# Editing an antibody against the active-site face of thioredoxin

The surface this antibody Fv covered lay around the active site of a thioredoxin from Mollicutes. An exposed tryptophan sat beside the start of a helix bearing glycine, proline, lysine and methionine. Neighbouring loops offered an arginine and some open backbone, and the site continued across a strand to the last helix.

Target sequence: MVKKITEQEFENERIGTILVDFYADWCGPCKMVSPIVDELSEDNNDIAFRKVNVDEEANLAIRYNVRSIPTLILFKEGKEVDRVVGFAPKQKLQSWLDSHK

Starting antibody: VH: QVQLVQSGAEVKETGESLNISCKVSGNISSDLIVSWVRQMPGNGLEWMGRIDVDNSAKNYRPSFQGHVTISADKSTSTAYLQWRSLKASDTAMYYCARESPYDEEEDEYYHAFDIWGQGTMVTVSS VL: EIVMTQSPLTLPVTPGAPASISCRSSQSLDLFGGNSTLDWYLQKPGQSPQLLIYLASKRASGVPDRFSGSGSGTDFTLKISRVEAEDVGVYYCMQNLLRADFGQGTRLEIK

Folding the sequences together gives this model.
């Protein structure tokens, strides 16, 4: 189960590997990717999975230049290392995560 | 088949309120997301905003936020575009369009406007 | 806001001749999976817009195969292999990554 976080909660979680799913409730592709991210969170215990609603956390989305949704951003030790723009199936996302391990 | 049927043409004066509608008919098997698009006389298409009819979540082009209100009635599968006080510059054709997110052949999601309403002409005299 | 720039703005074409319309975006429209989220719409005189091409290159249902789309990144092209009289109208490219942005339109005319 992927936890929805605020900007302040994000700032407090800057240790380790974190994947953040940037989404909105009006975003059709986001609804398709959400169950995939839930499955990935169960299969990748070494990664903390979080989601951020861009309508509720506009400043965080602006800070990381999120100009499309869904966008998945991978952070290591508080720094962005890569991102995925748009929908992708689980196998592609898993391979992408594996390439950063 | 899914169709978008818009309310009829409107002739108004500046300062009047207006509510135009876009009713989705047919079998709806997925989330219904409706966008509004403005076309001023002699001009191109301009996206105004969108609404998820089921949860009422909405997203506006910033220049339209506060100028118009987009709303929906889930029970009738109808989206609305509303003005509290019309201006002469609101004279335009207004279209609604459905976003079709899923392509079964490509197994990929996209945001194309695959079905459009017939348009509602709004004329605002000063 | 992503600026969508079309060229030409007016395109006179002899019936049966090919036509090509360019669309450039101010930022990449590429998706992770390899497709680009760029649509093309046609608005015939007096009609609502209709979808022609989605994901840069995929034809919508019922669209003749004389229409083709190509491109990636920031540069996209719509081609009509042989223009017919029914192709007259205004062509728009559009992106819809967060908010939708249309190009300014290309008016195709038969000369």
């Amino acid at each position: 189960m992927v936890k929805k976080i605020t900007e302040q909660e994000f700032e407090n979680e800057r240790i380790g590997t974190i994947l953040v799913d940037f989404y909105a409730d009006w975003c059709g592709p986001c609804k398709m990717v959400s169950p995939i991210v839930d499955e990935l969170s169960e299969d990748n215990n070494d990664i903390a999975f979080r989601k951020v609603n861009v309508d509720e956390e506009a400043n965080l989305a602006i800070r990381y230049n999120v100009r499309s949704i869904p966008t998945l951003i991978l952070f290591k030790e508080g720094k962005e290392v890569d991102r995925v723009v748009g929908f992708a199936p689980k196998q592609k996302l898993q391979s992408w995560l594996d390439s950063h391990k | 088949q899914v169709q978008l049927v818009q309310s009829g043409a409107e002739v108004k004066e500046t300062g009047e309120s207006l509510n135009i509608s876009c009713k989705v008919s047919g079998n709806i098997s997925s989330d219904l997301i409706v966008s509004w698009v403005r076309q001023m006389p002699g001009n191109g298409l301009e996206w105004m905003g969108r609404i998820d009819v089921d949860n009422s979540a909405k997203n506006y082009r910033p220049s339209f936020q506060g100028h118009v209100t987009i709303s929906a009635d889930k029970s009738t599968s109808t989206a609305y575009l509303q003005w509290r006080s019309l201006k002469a510059s609101d004279t335009a054709m207004y279209y609604c369009a459905r976003e079709s997110p899923y392509d079964e052949e490509e197994d990929e999601y996209y945001h194309a406007f695959d079905i459009w309403g017939q348009g509602t002409m709004v004329t605002v005299s000063s | 806001e992503i600026v969508m720039t079309q060229s030409p703005l007016t395109l006179p074409v002899t019936p049966g001749a090919p036509a090509s319309i360019s669309c450039r975006s101010s930022q990449s429209l590429d998706l992770f999976g390899g497709n680009s989220t760029l649509d093309w719409y046609l608005q015939k005189p007096g009609q609502s817009p209709q979808l022609l091409i989605y994901l840069a290159s995929k034809r919508a249902s019922g669209v003749p195969d004389r229409f083709s789309g190509s491109g990636s990144g920031t540069d996209f092209t719509l081609k009509i292999s042989r223009v017919e009289a029914e192709d007259v109208g205004v062509y728009y490219c559009m992106q819809n990554l967060l908010r939708a942005d249309f190009g300014q339109g290309t008016r195709l005319e038969i000369k």

Every structure and every effect on binding described here was computed, and none was measured. Antibody residues carry H: or L: for the heavy or light chain, while target residues have no prefix. Numbering is sequential along each chain. Each variant was built on, and compared with, the best design so far, called the template.

1. H:Y109I with L:G33H was expected to weaken binding. In CDR-H3, the tyrosine had rested against G28, P29 and F87, whereas isoleucine traded G28 for M32. In CDR-L1, the glycine's backbone hydrogen bond to K92 gave way to a histidine that leaned on K92 and bonded to the backbone of F87. These exchanges did not clearly explain the loss, and neither edit was kept.

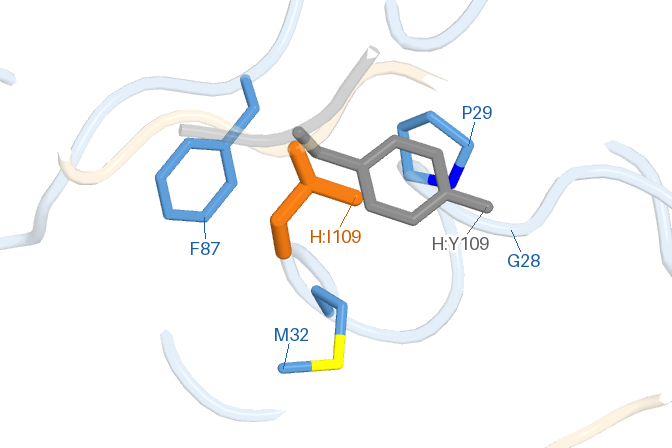
H:Y109I beside G28, P29, M32 and F87, with the old side chain in gray, the new one in orange and target residues in blue. Throughout, dashed lines are the polar contacts of just the one model drawn; the text counts only contacts that most of the models share.

2. Scoring H:D31H with H:N55Y suggested much poorer binding. H:D31 in CDR-H1 had formed a salt bridge with K31, and H:N55 in CDR-H2 had hydrogen-bonded to the backbone of D25. The variant could not be placed reliably on the target, so its contacts were unknown. Replacing small polar partners with rings plausibly disrupted both interactions, and the template stayed as it was.

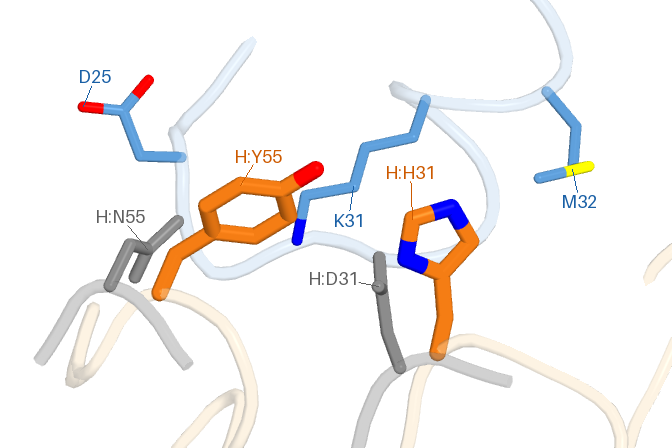
H:D31H and H:N55Y with target residues D25, K31 and M32.

3. With H:P101Y and L:Q27D, the antibody was predicted to hold the target more firmly. The CDR-H3 proline had made no consistent contact, but tyrosine reached G28 and P29, whose compact shapes leave room for a flat ring. In CDR-L1, aspartate turned a simple contact with R67 into a salt bridge. Together these gains apparently outweighed H:Y109 losing G28, and L:F32 and L:G33 losing K92. Both edits entered the template.

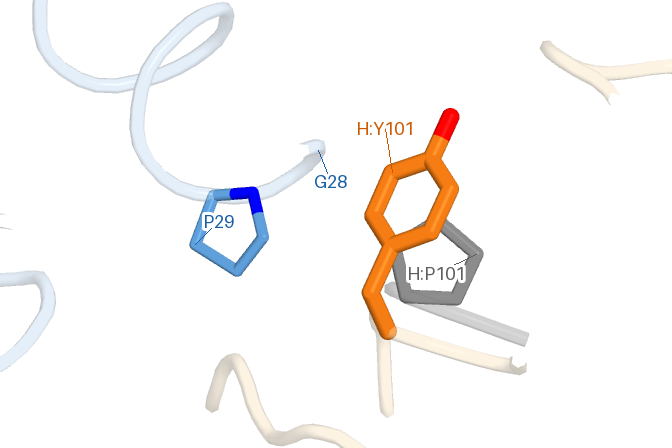
H:P101Y beside target residues G28 and P29.

4. On this prediction, H:D52E with L:L98E would have made binding far weaker. H:D52 in CDR-H2 had touched W26 and paired with K31, while L:L98 in CDR-L3 had nestled among W26, R67 and I69. No dependable arrangement emerged for the variant, which was dropped. A charge in the leucine's largely nonpolar seat may have been costly, as may a longer acid at H:52.

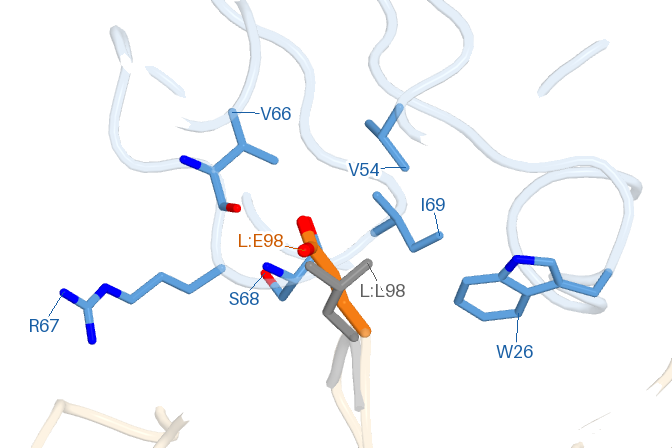
L:L98E laid onto the template's pose, near W26, V66, R67, S68 and I69.

5. Carrying H:A57I, the modelled complex appeared far less stable than the template. This CDR-H2 position touched D25 and W26 both before and after, but nearby H:N55 lost its hydrogen bond to the D25 backbone. The likely reading was that a branched side chain needed more room than the site offered and nudged the loop out of position. Alanine stayed.

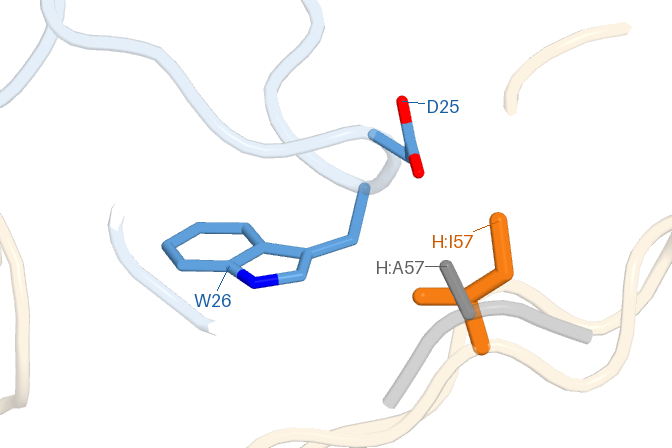
H:A57I beside target residues D25 and W26.

6. L:F32L was expected to weaken binding sharply. The CDR-L1 phenylalanine had lain against V84, A88 and W96, with its backbone hydrogen-bonded to that of V85. Leucine kept V84 and A88 and reached K92, but lost W96 and the V85 bond. A backbone bond gained between L:L97 and I69 did not compensate. The ring, which was retained, probably filled this hollow in a way that also aligned the loop with the target's strand.

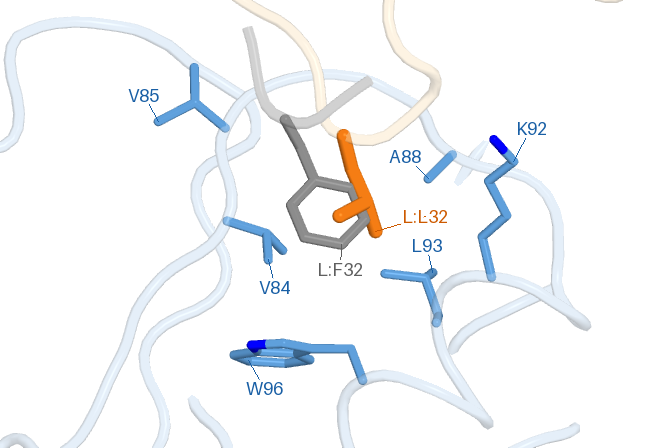
L:F32L among target residues V84, V85, A88, K92 and W96.

7. Scoring H:Y101D with L:L97I suggested poorer binding. Aspartate gave up the tyrosine's hold on G28 and P29 and found no lasting partner. In CDR-L3, isoleucine kept the leucine's contact with S68 and added I69. The missing ring seemed the likelier cause, although the edits were not tested apart, and both were discarded.

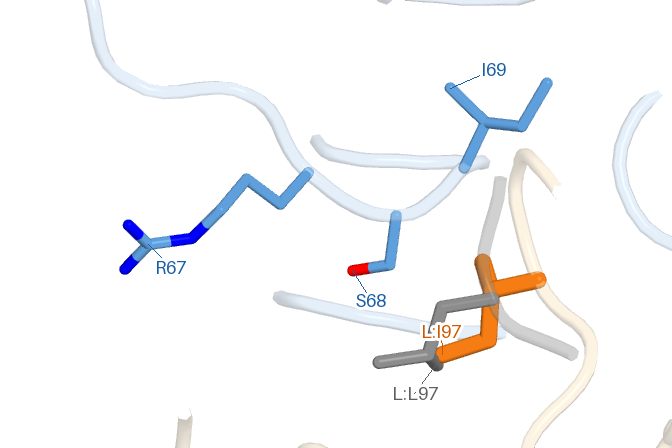
L:L97I beside target residues R67, S68 and I69.

8. With H:Y109K and L:L98I, the modelled antibody held the target less firmly. H:Y109 had covered P29, M32 and F87 in this template, but lysine reached only M32, and H:Y101 slipped off P29 too. At L:98, isoleucine kept W26 and R67 while exchanging I69 for S68. A charged side chain may have suited the nonpolar patch poorly, and isoleucine's different branching may have added to the cost. The template was unchanged.

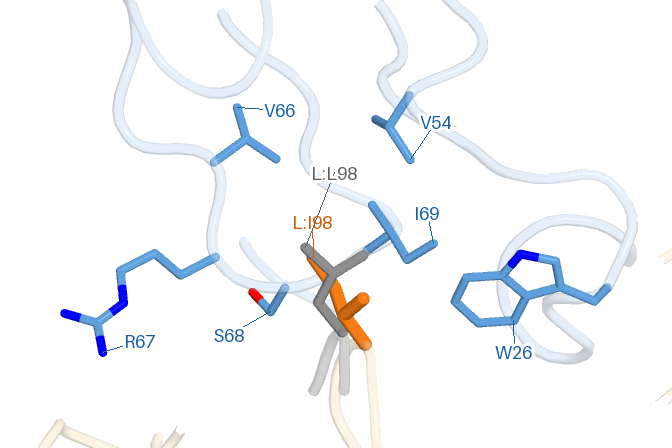
L:L98I among target residues W26, R67, S68 and I69.

9. On this prediction, H:Y109V with L:L98M made binding much stronger. Valine preserved the contacts with P29, M32 and F87 using a far smaller side chain. Methionine retained W26, R67 and I69 and added S68, while neighbouring L:L97 gained a backbone hydrogen bond with I69. H:D52 lost touch with W26. The flexible, unbranched methionine may have let CDR-L3 settle against the target's loop, but the credit belonged to the pair, and both joined the template.

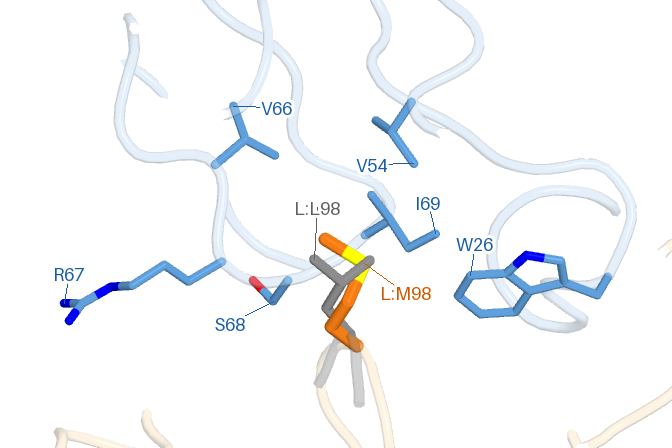
L:L98M among target residues W26, V66, R67, S68 and I69.

10. Carrying H:I33L and H:Y102N, the computed complex appeared less stable than the template. In CDR-H1, leucine made real contact with W26, which isoleucine had only brushed. In CDR-H3, however, asparagine hardly reached M32, where the tyrosine had rested. H:D107 picked up P89, and the bond between L:L97 and I69 disappeared. Uncovering M32 possibly cost more than the new contacts returned, and neither edit went forward.

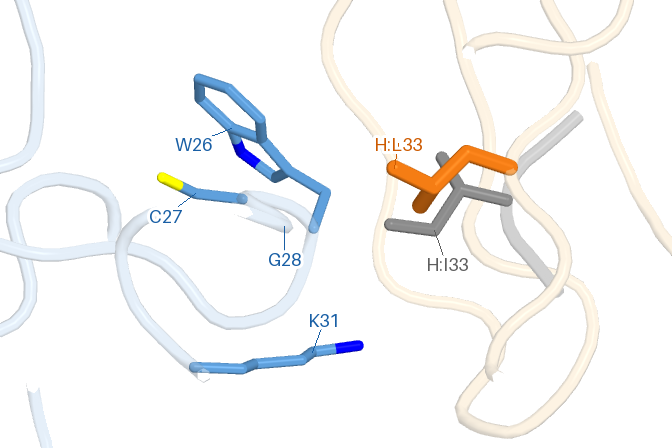
H:I33L beside target residues W26, C27, G28 and K31.

11. H:N55Y with H:Y110I was expected to weaken binding greatly. Tyrosine at H:55 lost the asparagine's hydrogen bond to the D25 backbone and merely grazed K31. H:110 in CDR-H3 only skimmed P29 with either side chain. That pointed to the lost hydrogen bond as the probable cause, without isolating it, and the variant was set aside.

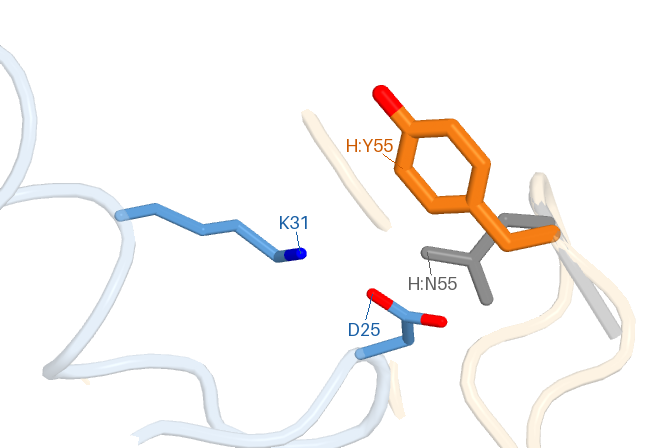
H:N55Y with target residues D25 and K31.

12. Scoring H:Y101S with H:Y110D suggested poorer binding. H:Y101 had by now spread across G28, P29 and M32, whereas serine managed only a faint touch on M32. Aspartate at H:110 lost even the marginal contact with P29. L:F32 regained K92, but this apparently could not replace a broad ring over the start of the helix. Both tyrosines stayed.

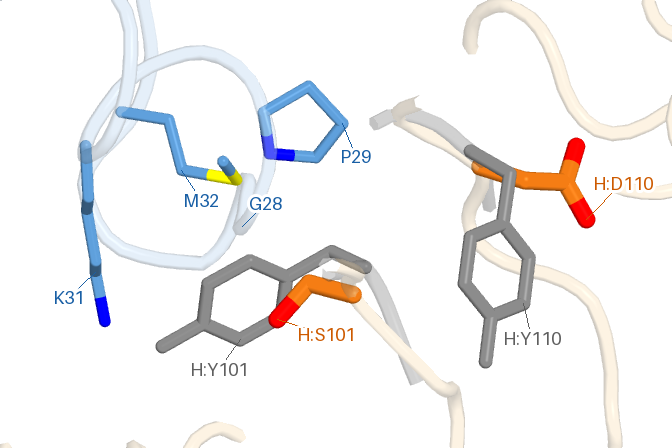
H:Y101S and H:Y110D near G28, P29, K31 and M32.

13. With H:Y101P and L:D27Q, which restored the starting residues, the antibody was predicted to hold the target less firmly. Proline left G28 and P29 and scarcely met M32, while glutamine reduced the R67 salt bridge to a glancing contact. L:F32 gained contacts with K92 and L93, including a backbone hydrogen bond to K92, and H:D31 no longer pressed against K31. The pair from variant 3 thus still helped in this newer template and remained in it.

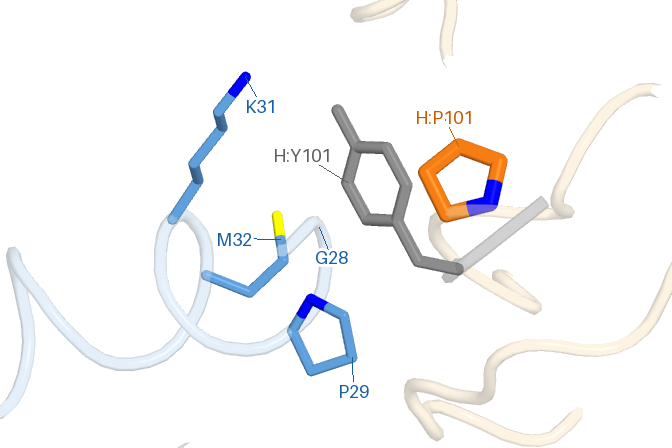
H:Y101P near target residues G28, P29, K31 and M32.

14. On this prediction, H:H111R made binding stronger. Histidine and arginine both lay against P29 from CDR-H3, and the visible gain came elsewhere, as H:D52 recovered its contact with W26. The longer side chain may have subtly adjusted how the heavy chain sat, though the contacts explained little. As a lone edit it earned the credit, and it joined the template.

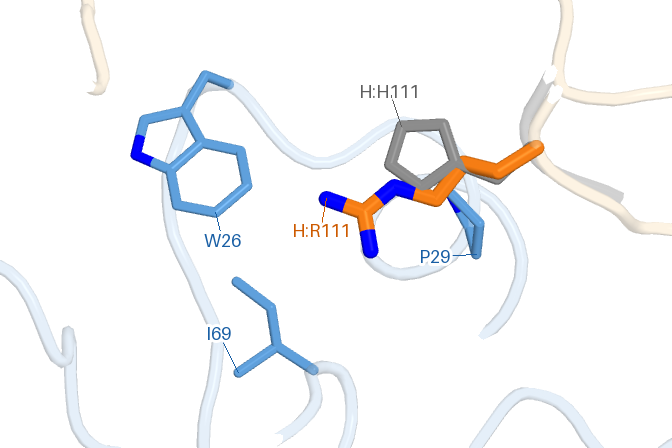
H:H111R with target residues W26, P29 and I69.

15. Carrying H:Y101E and L:F32M, the modelled complex appeared much less stable than the template. Glutamate kept G28 but lost P29 and M32. Methionine preserved the phenylalanine's partners, including W96 and the V85 backbone, and added K92. The contacts made the glutamate the more obvious suspect, although a flexible chain can touch the same residues as a ring without filling the space as well. Neither edit was kept.

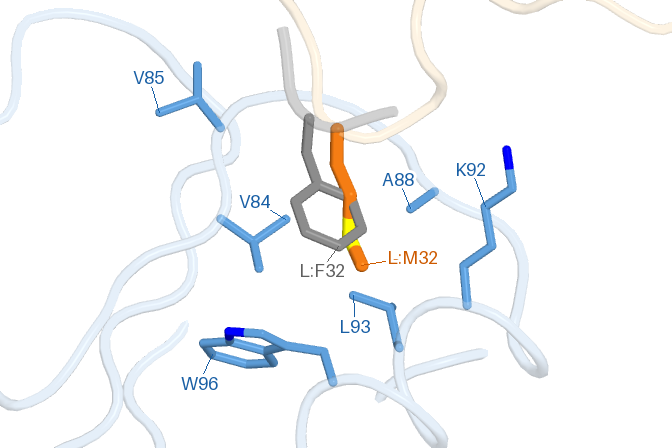
L:F32M among target residues V84, V85, A88, K92 and W96.

16. H:N59V with L:L97V was expected to leave binding about as it was. In CDR-H2, valine rested on W26 as asparagine had. At L:97, valine kept both the S68 contact and the backbone bond with I69, an interaction that needs no particular side chain. H:R111 gained a hydrogen bond to the I69 backbone, but with no clear overall benefit the template stood.

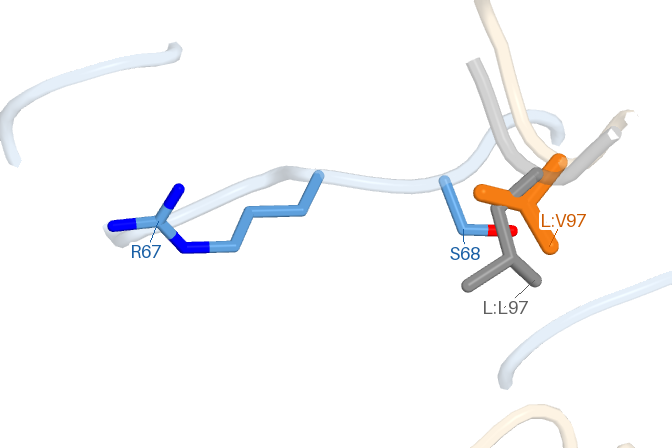
L:L97V beside target residues R67 and S68.

17. Scoring H:N55T with L:M98R suggested far poorer binding. The shorter threonine lost the hydrogen bond to D25 and hardly reached that residue. Arginine kept W26 and R67, reached V54 and bonded to the V66 backbone, but surrendered methionine's close fit against V66, S68 and I69. It also put a positive charge near R67. Either edit could have accounted for the drop, and both were rejected.

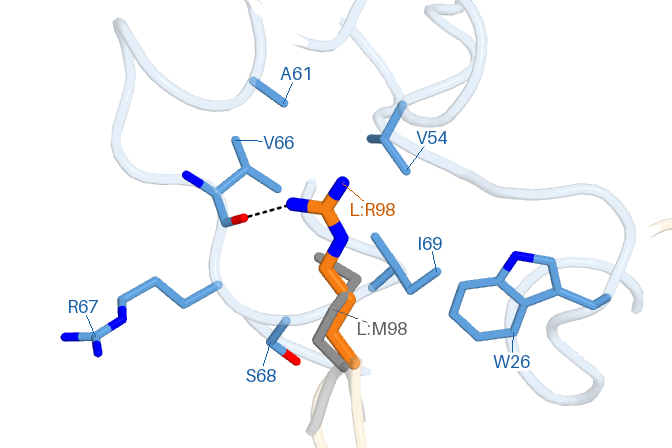
L:M98R among target residues W26, V54, V66, R67, S68 and I69.

The best design overall was variant 14, which carried H:P101Y, H:Y109V, H:H111R, L:Q27D and L:L98M. It was predicted to bind far better than the starting antibody, and its interface was modelled with confidence.

Final antibody: VH: QVQLVQSGAEVKETGESLNISCKVSGNISSDLIVSWVRQMPGNGLEWMGRIDVDNSAKNYRPSFQGHVTISADKSTSTAYLQWRSLKASDTAMYYCARESYYDEEEDEVYRAFDIWGQGTMVTVSS VL: EIVMTQSPLTLPVTPGAPASISCRSSDSLDLFGGNSTLDWYLQKPGQSPQLLIYLASKRASGVPDRFSGSGSGTDFTLKISRVEAEDVGVYYCMQNLMRADFGQGTRLEIK

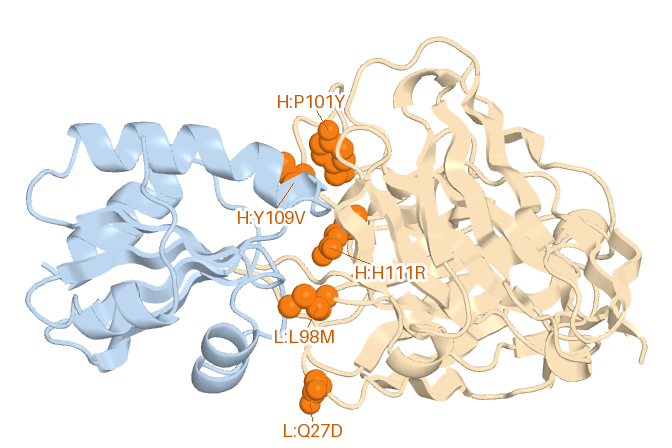
The whole final complex, with the target in pale blue, the antibody in pale orange and the side chains that differ from the start as orange spheres.

Across the patch formed by G28, P29, M32 and F87, the predictions favored aromatic and nonpolar cover: tyrosines at H:101 and H:102, and valine at H:109. The valine arrived with a partner edit, and isoleucine there had been part of a losing pair, so its own contribution remained uncertain. Arginine was preferred to histidine at H:111, beside P29. On the light chain, the favored combination was phenylalanine at L:32 against V84, A88 and W96, a flexible methionine at L:98 between W26 and the loop from V66 to I69, and aspartate at L:27 opposite R67.

Around D25, W26 and K31, the predictions favored keeping what the antibody began with: aspartates at H:31 and H:52 for the lysine, asparagine at H:55 for the D25 backbone, and a small alanine at H:57. H:59 and L:97 were more forgiving and accepted valine together. The clearest things to avoid were bulk at H:57 and leucine in place of the ring at L:32. Paired edits also argued against replacing H:N55, putting small or acidic residues at H:101, or placing a charge at L:98 or a lysine at H:109.